Side-chain swaps in a minibinder against a gamma-glutamylcyclotransferase family protein

The target was a gamma-glutamylcyclotransferase family protein from Gammaproteobacteria.

Target sequence: MTATDLVFVYGTLRPGERNAHWLAGAQHLGPSVSPAAYTLCDTGPYPAALPYGHTALVGDVYAVDATTLADLDTLESYPVFYSRRVIETDYGPAWIYVWAAMRKHDWPVIIEGDWVRRNTRPAIN

Starting binder sequence: LRERIKEMIREVERQMEIIKDYLESMRKRSGDKRKFRDAKEQTDRFLKMLEERKKALEELLARV

Structure prediction before any mutation:
């Protein structure tokens, strides 16, 4: 394997999440936080990062081969539902999948940018 | 206006074909049945969204 991309994942592909097995053969480099340039929406079964806003996304970075990147493109229906762009991470430039389709619904916003901990309430009072 | 709406409908139909083709390509490429099942579930959700979009455009077309 002579070509490798980095991918920043912020949703169902993160360790312990529903689709984490998609990255089981890829090298997990570690946690990272995106630039504060997004709005993270909860669509129900998956998150969608809108390519505008002021939220930093909590995520993880993986090194993936071309086959794995193609699998991710299929999962995300690139470029129809998600597009991808490069962001800076703690491990270098990485792809991020961002919502590209027309927004049809008023999805709830995950204000803290953390899909994994979206159901964790701050301390009451 | 009418022709723009027809063009938008055609674009939605093209988008449906693109994501169906992705899923078929993965089916041919991959021996991982769990990944394919997950991809199909997600693709079916996206196709439903595209069908809803197409229906909304068709209703708009009928009003103009």
């Amino acid at each position: 394997m002579t070509a490798t991309d980095l991918v920043f994942v912020y949703g169902t592909l993160r360790p312990g999440e529903r689709n984490a097995h998609w990255l089981a053969g890829a090298q997990h480099l570690g946690p990272s936080v995106s630039p504060a340039a997004y709005t993270l929406c909860d669509t129900g079964p998956y998150p969608a990062a809108l390519p505008y806003g002021h939220t930093a996304l909590v995520g993880d970075v993986y090194a993936v081969d071309a086959t794995t990147l193609a699998d991710l493109d299929t999962l995300e229906s690139y470029p129809v539902f998600y597009s991808r762009r490069v962001i800076e991470t703690d491990y270098g430039p990485a792809w991020i999948y961002v919502w590209a389709a027309m927004r049809k619904h008023d999805w709830p916003v995950i204000i803290e940018g953390d899909w994994v901990r979206r159901n964790t309430r701050p301390a009451i009072n | 206006l009418r022709e723009r709406i027809k063009e938008m409908i055609r674009e939605v139909e093209r988008q449906m074909e693109i994501i169906k083709d992705y899923l078929e390509s993965m089916r041919k490429r991959s021996g991982d049945k769990r990944k394919f099942r997950d991809a199909k579930e997600q693709t079916d959700r996206f196709l439903k969204m595209l069908e809803e979009r197409k229906k909304a455009l068709e209703e708009l077309l009928a009003r103009v």

All structures and effects described here were predicted by computation, and none was measured in an experiment.

The first mutant swapped Arg53 to Glu in the binder's second helix, and the modelled interface was essentially unchanged. Arginine had rested against target Met102, whereas glutamate formed a salt bridge with target Arg103. Binder Gln15 gained a hydrogen bond to that same arginine, while binder Tyr22 lost contact with target Thr74. The starting design remained the running best.

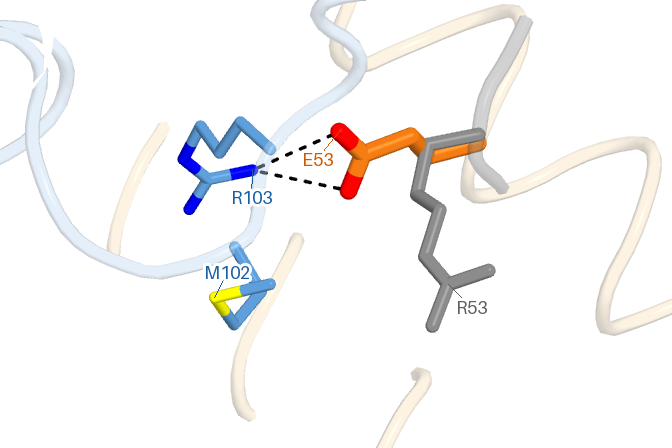
Arg53 to Glu beside target Met102 and Arg103, with the old side chain in gray, the new one in orange and target residues in blue. In every panel, a dashed line is a polar contact in that particular model; the discussion ignores those that don't recur across predictions.

With Asp38 to Glu, also in the second helix, the modelled interface deteriorated. Aspartate had hydrogen-bonded to target His21 and Trp22 and lain against the tryptophan. The mutant could not be placed reliably, so it was unclear whether the extra methylene disturbed those bonds.

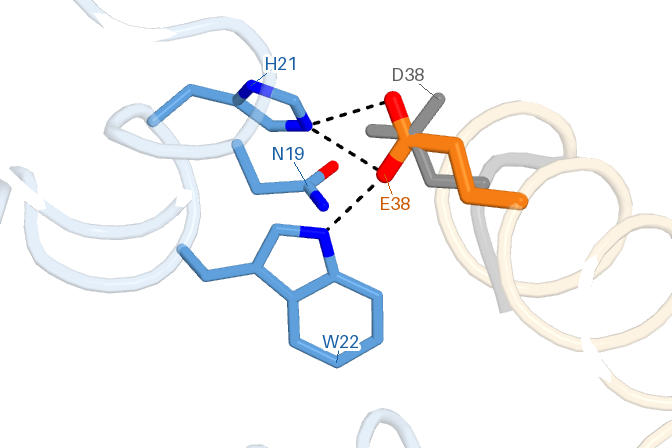
Asp38 to Glu, with target Asn19, His21 and Trp22.

The next mutant paired Leu23 to His in the first helix with Arg34 to Pro in the second, and the modelled interface deteriorated sharply. Leucine had only grazed target Thr74, while arginine had both packed against and hydrogen-bonded to target His21. No dependable binding geometry emerged. Proline tends to disrupt helices, but its effect could not be separated from the histidine's.

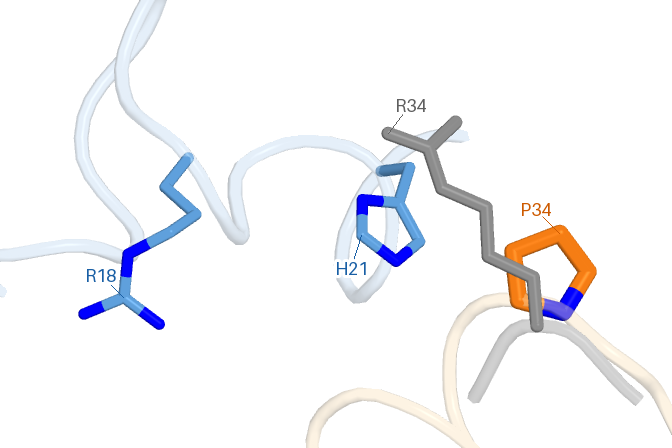
Arg34 to Pro near target Arg18 and His21, with the mutant laid onto the earlier design's pose.

Swapping Ile19 to Thr in the first helix made the modelled interface deteriorate severely. Isoleucine had nestled against target Ser77 and Val80, and the mutant's placement was uncertain. Threonine is similarly branched but smaller and more polar, which suggested that this site needed hydrophobic bulk.

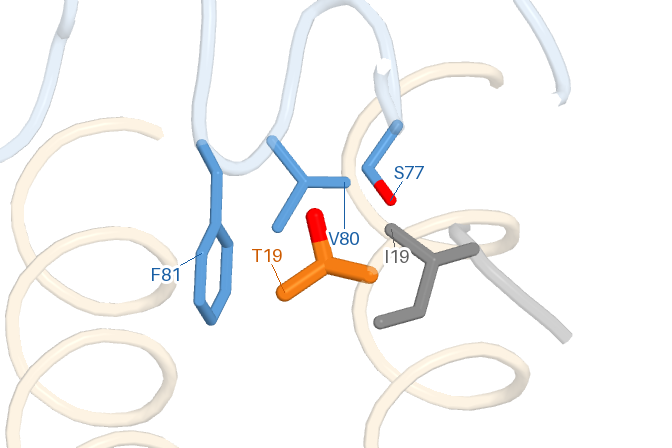
Ile19 to Thr, with target Ser77, Val80 and Phe81.

At the neighboring binder position, Ile18 to Leu left the modelled interface much as it was. Both isomers lay against target Val80, a contact apparently indifferent to where the side chain branched. The swap was not kept.

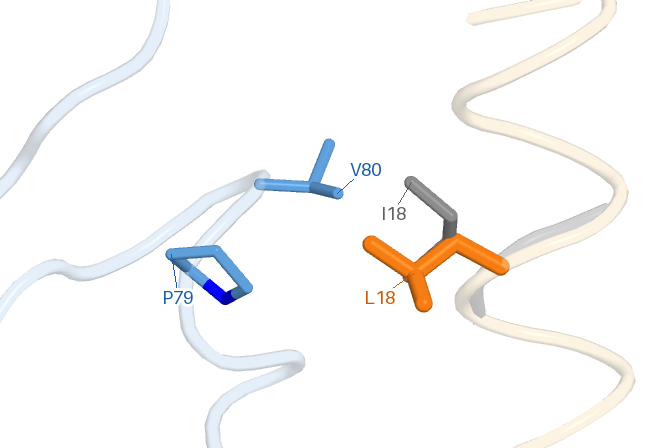
Ile18 to Leu beside target Pro79 and Val80.

With Tyr22 to Arg in the first helix, the modelled interface improved greatly. Arginine preserved the tyrosine's packing against target Thr74 and Tyr78 and its hydrogen bond to the backbone of the latter, and it also reached target Asp73. A flexible, positive side chain may have suited that acidic neighbor, although no salt bridge appeared. This mutant became the running best.

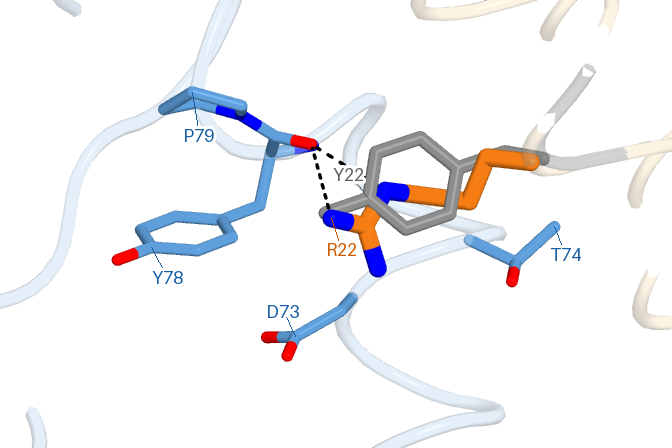
Tyr22 to Arg among target Asp73, Thr74, Tyr78 and Pro79.

Asp38 to Glu was then made in the binder carrying Arg22, and the modelled interface deteriorated steeply. Aspartate had still held target His21 and Trp22, and the glutamate mutant again gave no trustworthy arrangement to compare with it.

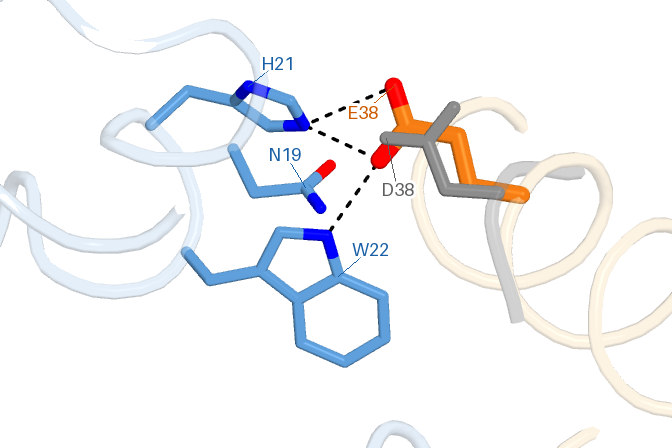
Asp38 to Glu near target Asn19, His21 and Trp22.

A double mutant combined Arg22 to Leu with Arg53 to Glu, and the modelled interface improved. Leucine gave up target Asp73 and Tyr78, kept Thr74 and added Ser77. Glutamate replaced a faint contact with target Met102 by a salt bridge to Arg103. Binder Gln15 also bonded to that arginine, and binder Met26 reached target Asp71. Compact packing and charge pairing may have worked together, but Glu53 alone had been neutral in the starting design and Leu22 was never tested alone. Both swaps entered the running best.

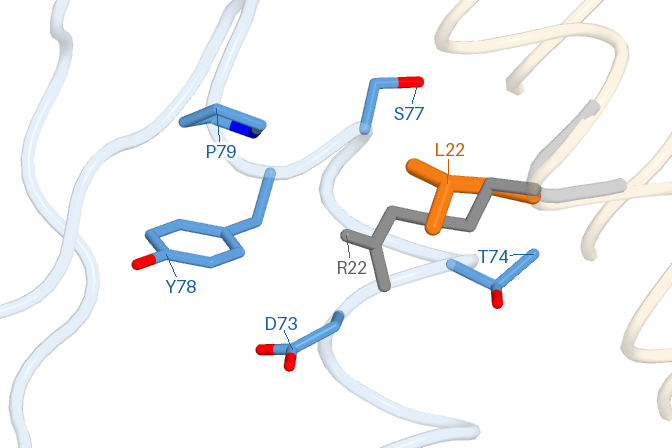
Arg22 to Leu, with target Asp73, Thr74, Ser77, Tyr78 and Pro79.

Leu22 to Met together with Arg34 to Tyr caused the modelled interface to deteriorate. Methionine kept target Thr74 and traded Ser77 for Asp73 and Tyr78. Tyrosine lost the arginine's hydrogen bond to target His21 and scarcely met that residue. The weakened histidine contact was a plausible cause, though neither swap was isolated.

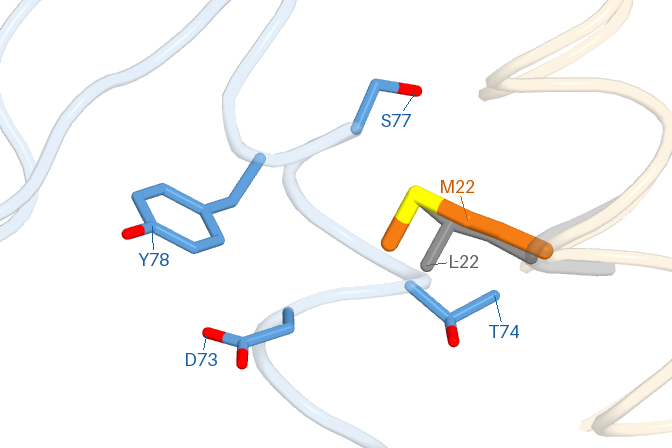
Leu22 to Met beside target Asp73, Thr74, Ser77 and Tyr78.

When Ile19 to Ser was combined with Phe46 to Trp in the second helix, the modelled interface deteriorated. Serine hydrogen-bonded to target Ser77 but lost the isoleucine's packing there and on Val80. The larger ring at binder position 46 kept target Ser77 and Phe81 while exchanging Tyr46 and Trp99 for Glu76 and Tyr82, and binder Gln42 stopped packing against target Tyr46. Lost bulk at position 19 would fit the earlier threonine result, but the tryptophan may also have contributed.

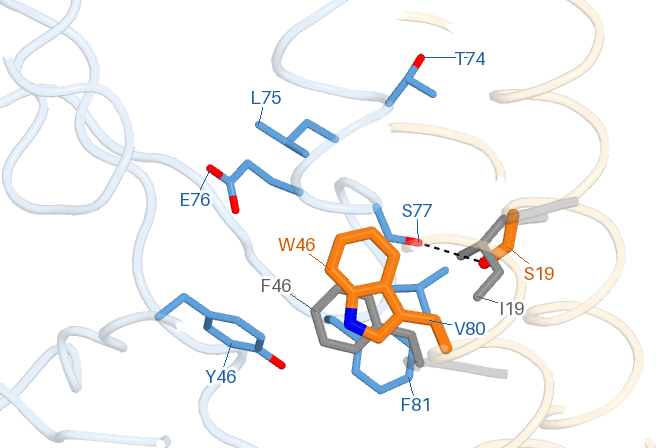
Phe46 to Trp and Ile19 to Ser, with target residues including Tyr46, Glu76, Ser77, Val80 and Phe81.

Met26 to Leu in the first helix came with Arg34 to Gly, and a large deterioration of the modelled interface followed. Methionine had spanned target Trp22, Asp71 and Thr74, and arginine had engaged target His21. The mutant's position on the target was uncertain. Glycine removes the side chain and can loosen a helix, but either swap could have been responsible.

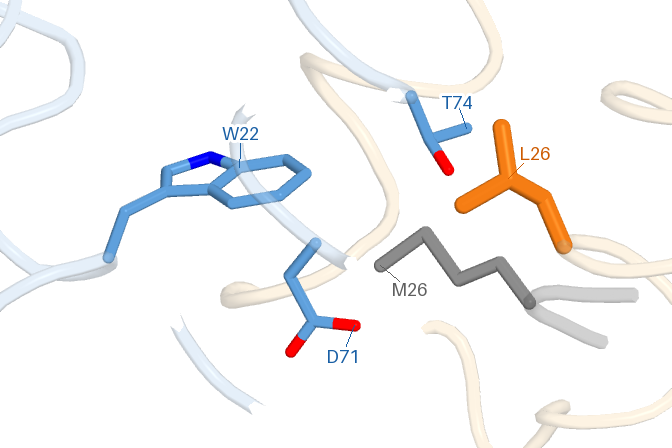
Met26 to Leu near target Trp22, Asp71 and Thr74, with the mutant superimposed on the earlier design's pose.

Lys55 to Arg, in the second helix, made no appreciable difference to the modelled interface. Neither side chain touched the target consistently, and the charge was conserved. Lysine stayed.

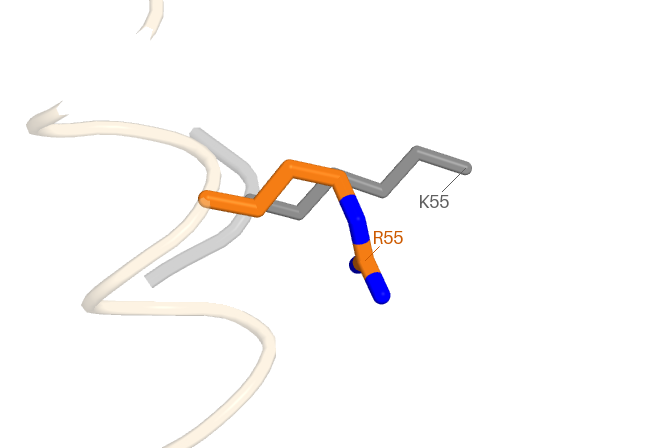
Lys55 to Arg, with no target residue close enough to draw.

After Met49 to Ser in the same helix, the modelled interface held steady. Methionine had leaned on target Phe81, which serine only brushed. The contact may have been dispensable because binder Phe46 and Leu50 also covered that ring. The running best kept methionine.

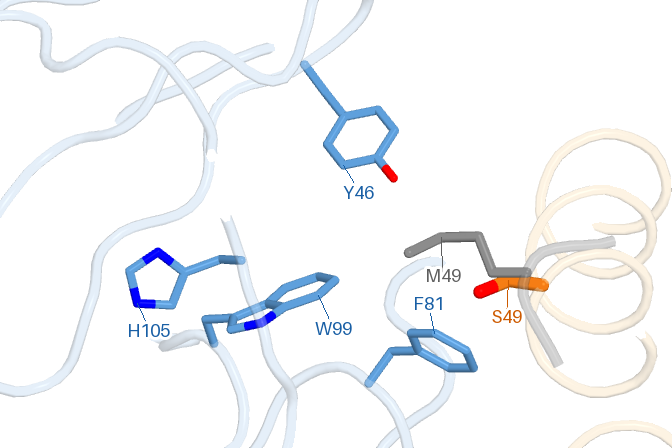
Met49 to Ser, with target Tyr46, Phe81, Trp99 and His105.

Glu24 to Leu in the first helix left the modelled interface about level. The swap replaced a charge with a hydrocarbon, but neither residue made lasting contact with the target. It was not carried forward.

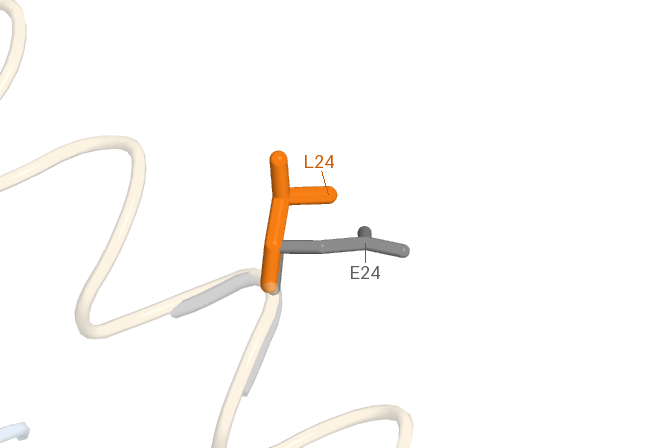
Glu24 to Leu, with no target residue near enough to show.

Asp38 to Glu was next made in the binder carrying Leu22 and Glu53, and the modelled interface improved. Here aspartate had hydrogen-bonded to target His21 and simply rested against Trp22, whereas glutamate hydrogen-bonded to both. Binder Lys35 lost its salt bridge to target Asp71. The longer side chain may have helped by restoring a bond that aspartate had still made in the earlier backgrounds, although the contacts did not explain why it had been harmful there. This mutant became the running best.

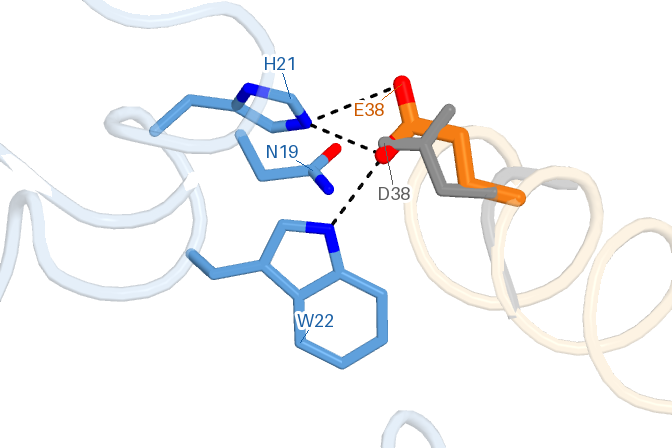
Asp38 to Glu beside target Asn19, His21 and Trp22.

With Gln42 to Val in the second helix, the modelled interface hardly changed. Glutamine had hydrogen-bonded to and packed against target Tyr46, while valine only skimmed target Leu75. The lost contacts seemed to contribute little, but the swap was not adopted.

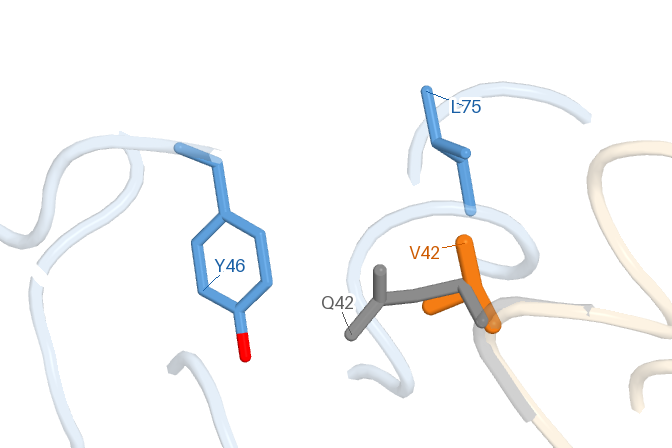
Gln42 to Val, with target Tyr46 and Leu75.

Met26 to Leu was combined with the reversion Glu38 to Asp, and the modelled interface deteriorated. Leucine retained target Trp22 and Thr74 but lost Asp71, while aspartate bonded to target His21 and Trp22 and packed against the latter. Binder Lys35 regained its salt bridge to target Asp71, binder Arg29 bonded to the backbone of target Ala70, and binder Arg45 met target Pro45. Given these gains, the contacts did not readily explain the decline, and neither swap could be blamed alone.

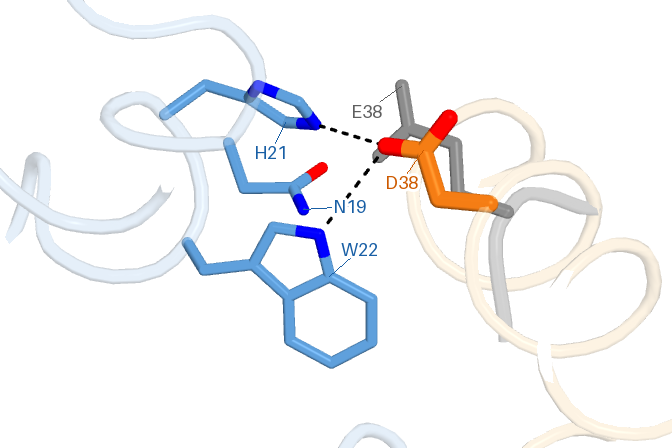
Glu38 to Asp near target Asn19, His21 and Trp22.

The best design overall therefore carried Tyr22 to Leu, Asp38 to Glu and Arg53 to Glu. Its modelled interface was confidently predicted and greatly improved over the start.

Final binder sequence: LRERIKEMIREVERQMEIIKDLLESMRKRSGDKRKFREAKEQTDRFLKMLEEEKKALEELLARV

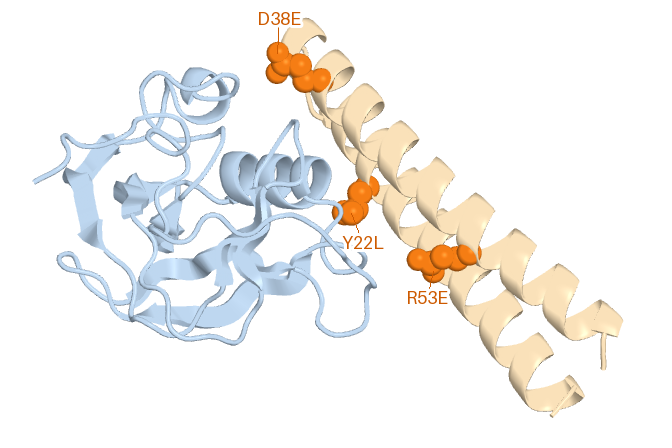
The whole final complex, with the target in pale blue, the binder in pale orange and the side chains that differ from the start as orange spheres.

Along the binder's first helix, the predictions favored nonpolar packing: isoleucine or leucine at 18 against target Val80, isoleucine at 19 against target Ser77 and Val80, and methionine at 26 across target Trp22, Asp71 and Thr74. At position 22, beside target Thr74, arginine was much preferred to tyrosine, and leucine did better still when accompanied by a glutamate at 53 facing target Arg103. Along the second helix, they favored hydrogen-bonding side chains, with Arg34 meeting target His21 and an acid at 38 meeting target His21 and Trp22. Glutamate was the better acid only once binder Leu22 and Glu53 were present. Binder Phe46 remained among the aromatic target residues Phe81, Tyr82 and Trp99.

The predictions argued against small polar residues at binder position 19. Mutants that replaced Arg34, put leucine at 26 or put tryptophan at 46 also fared worse, though each carried a second swap. Positions 24, 42, 49 and 55 tolerated the swaps tried without gaining from them.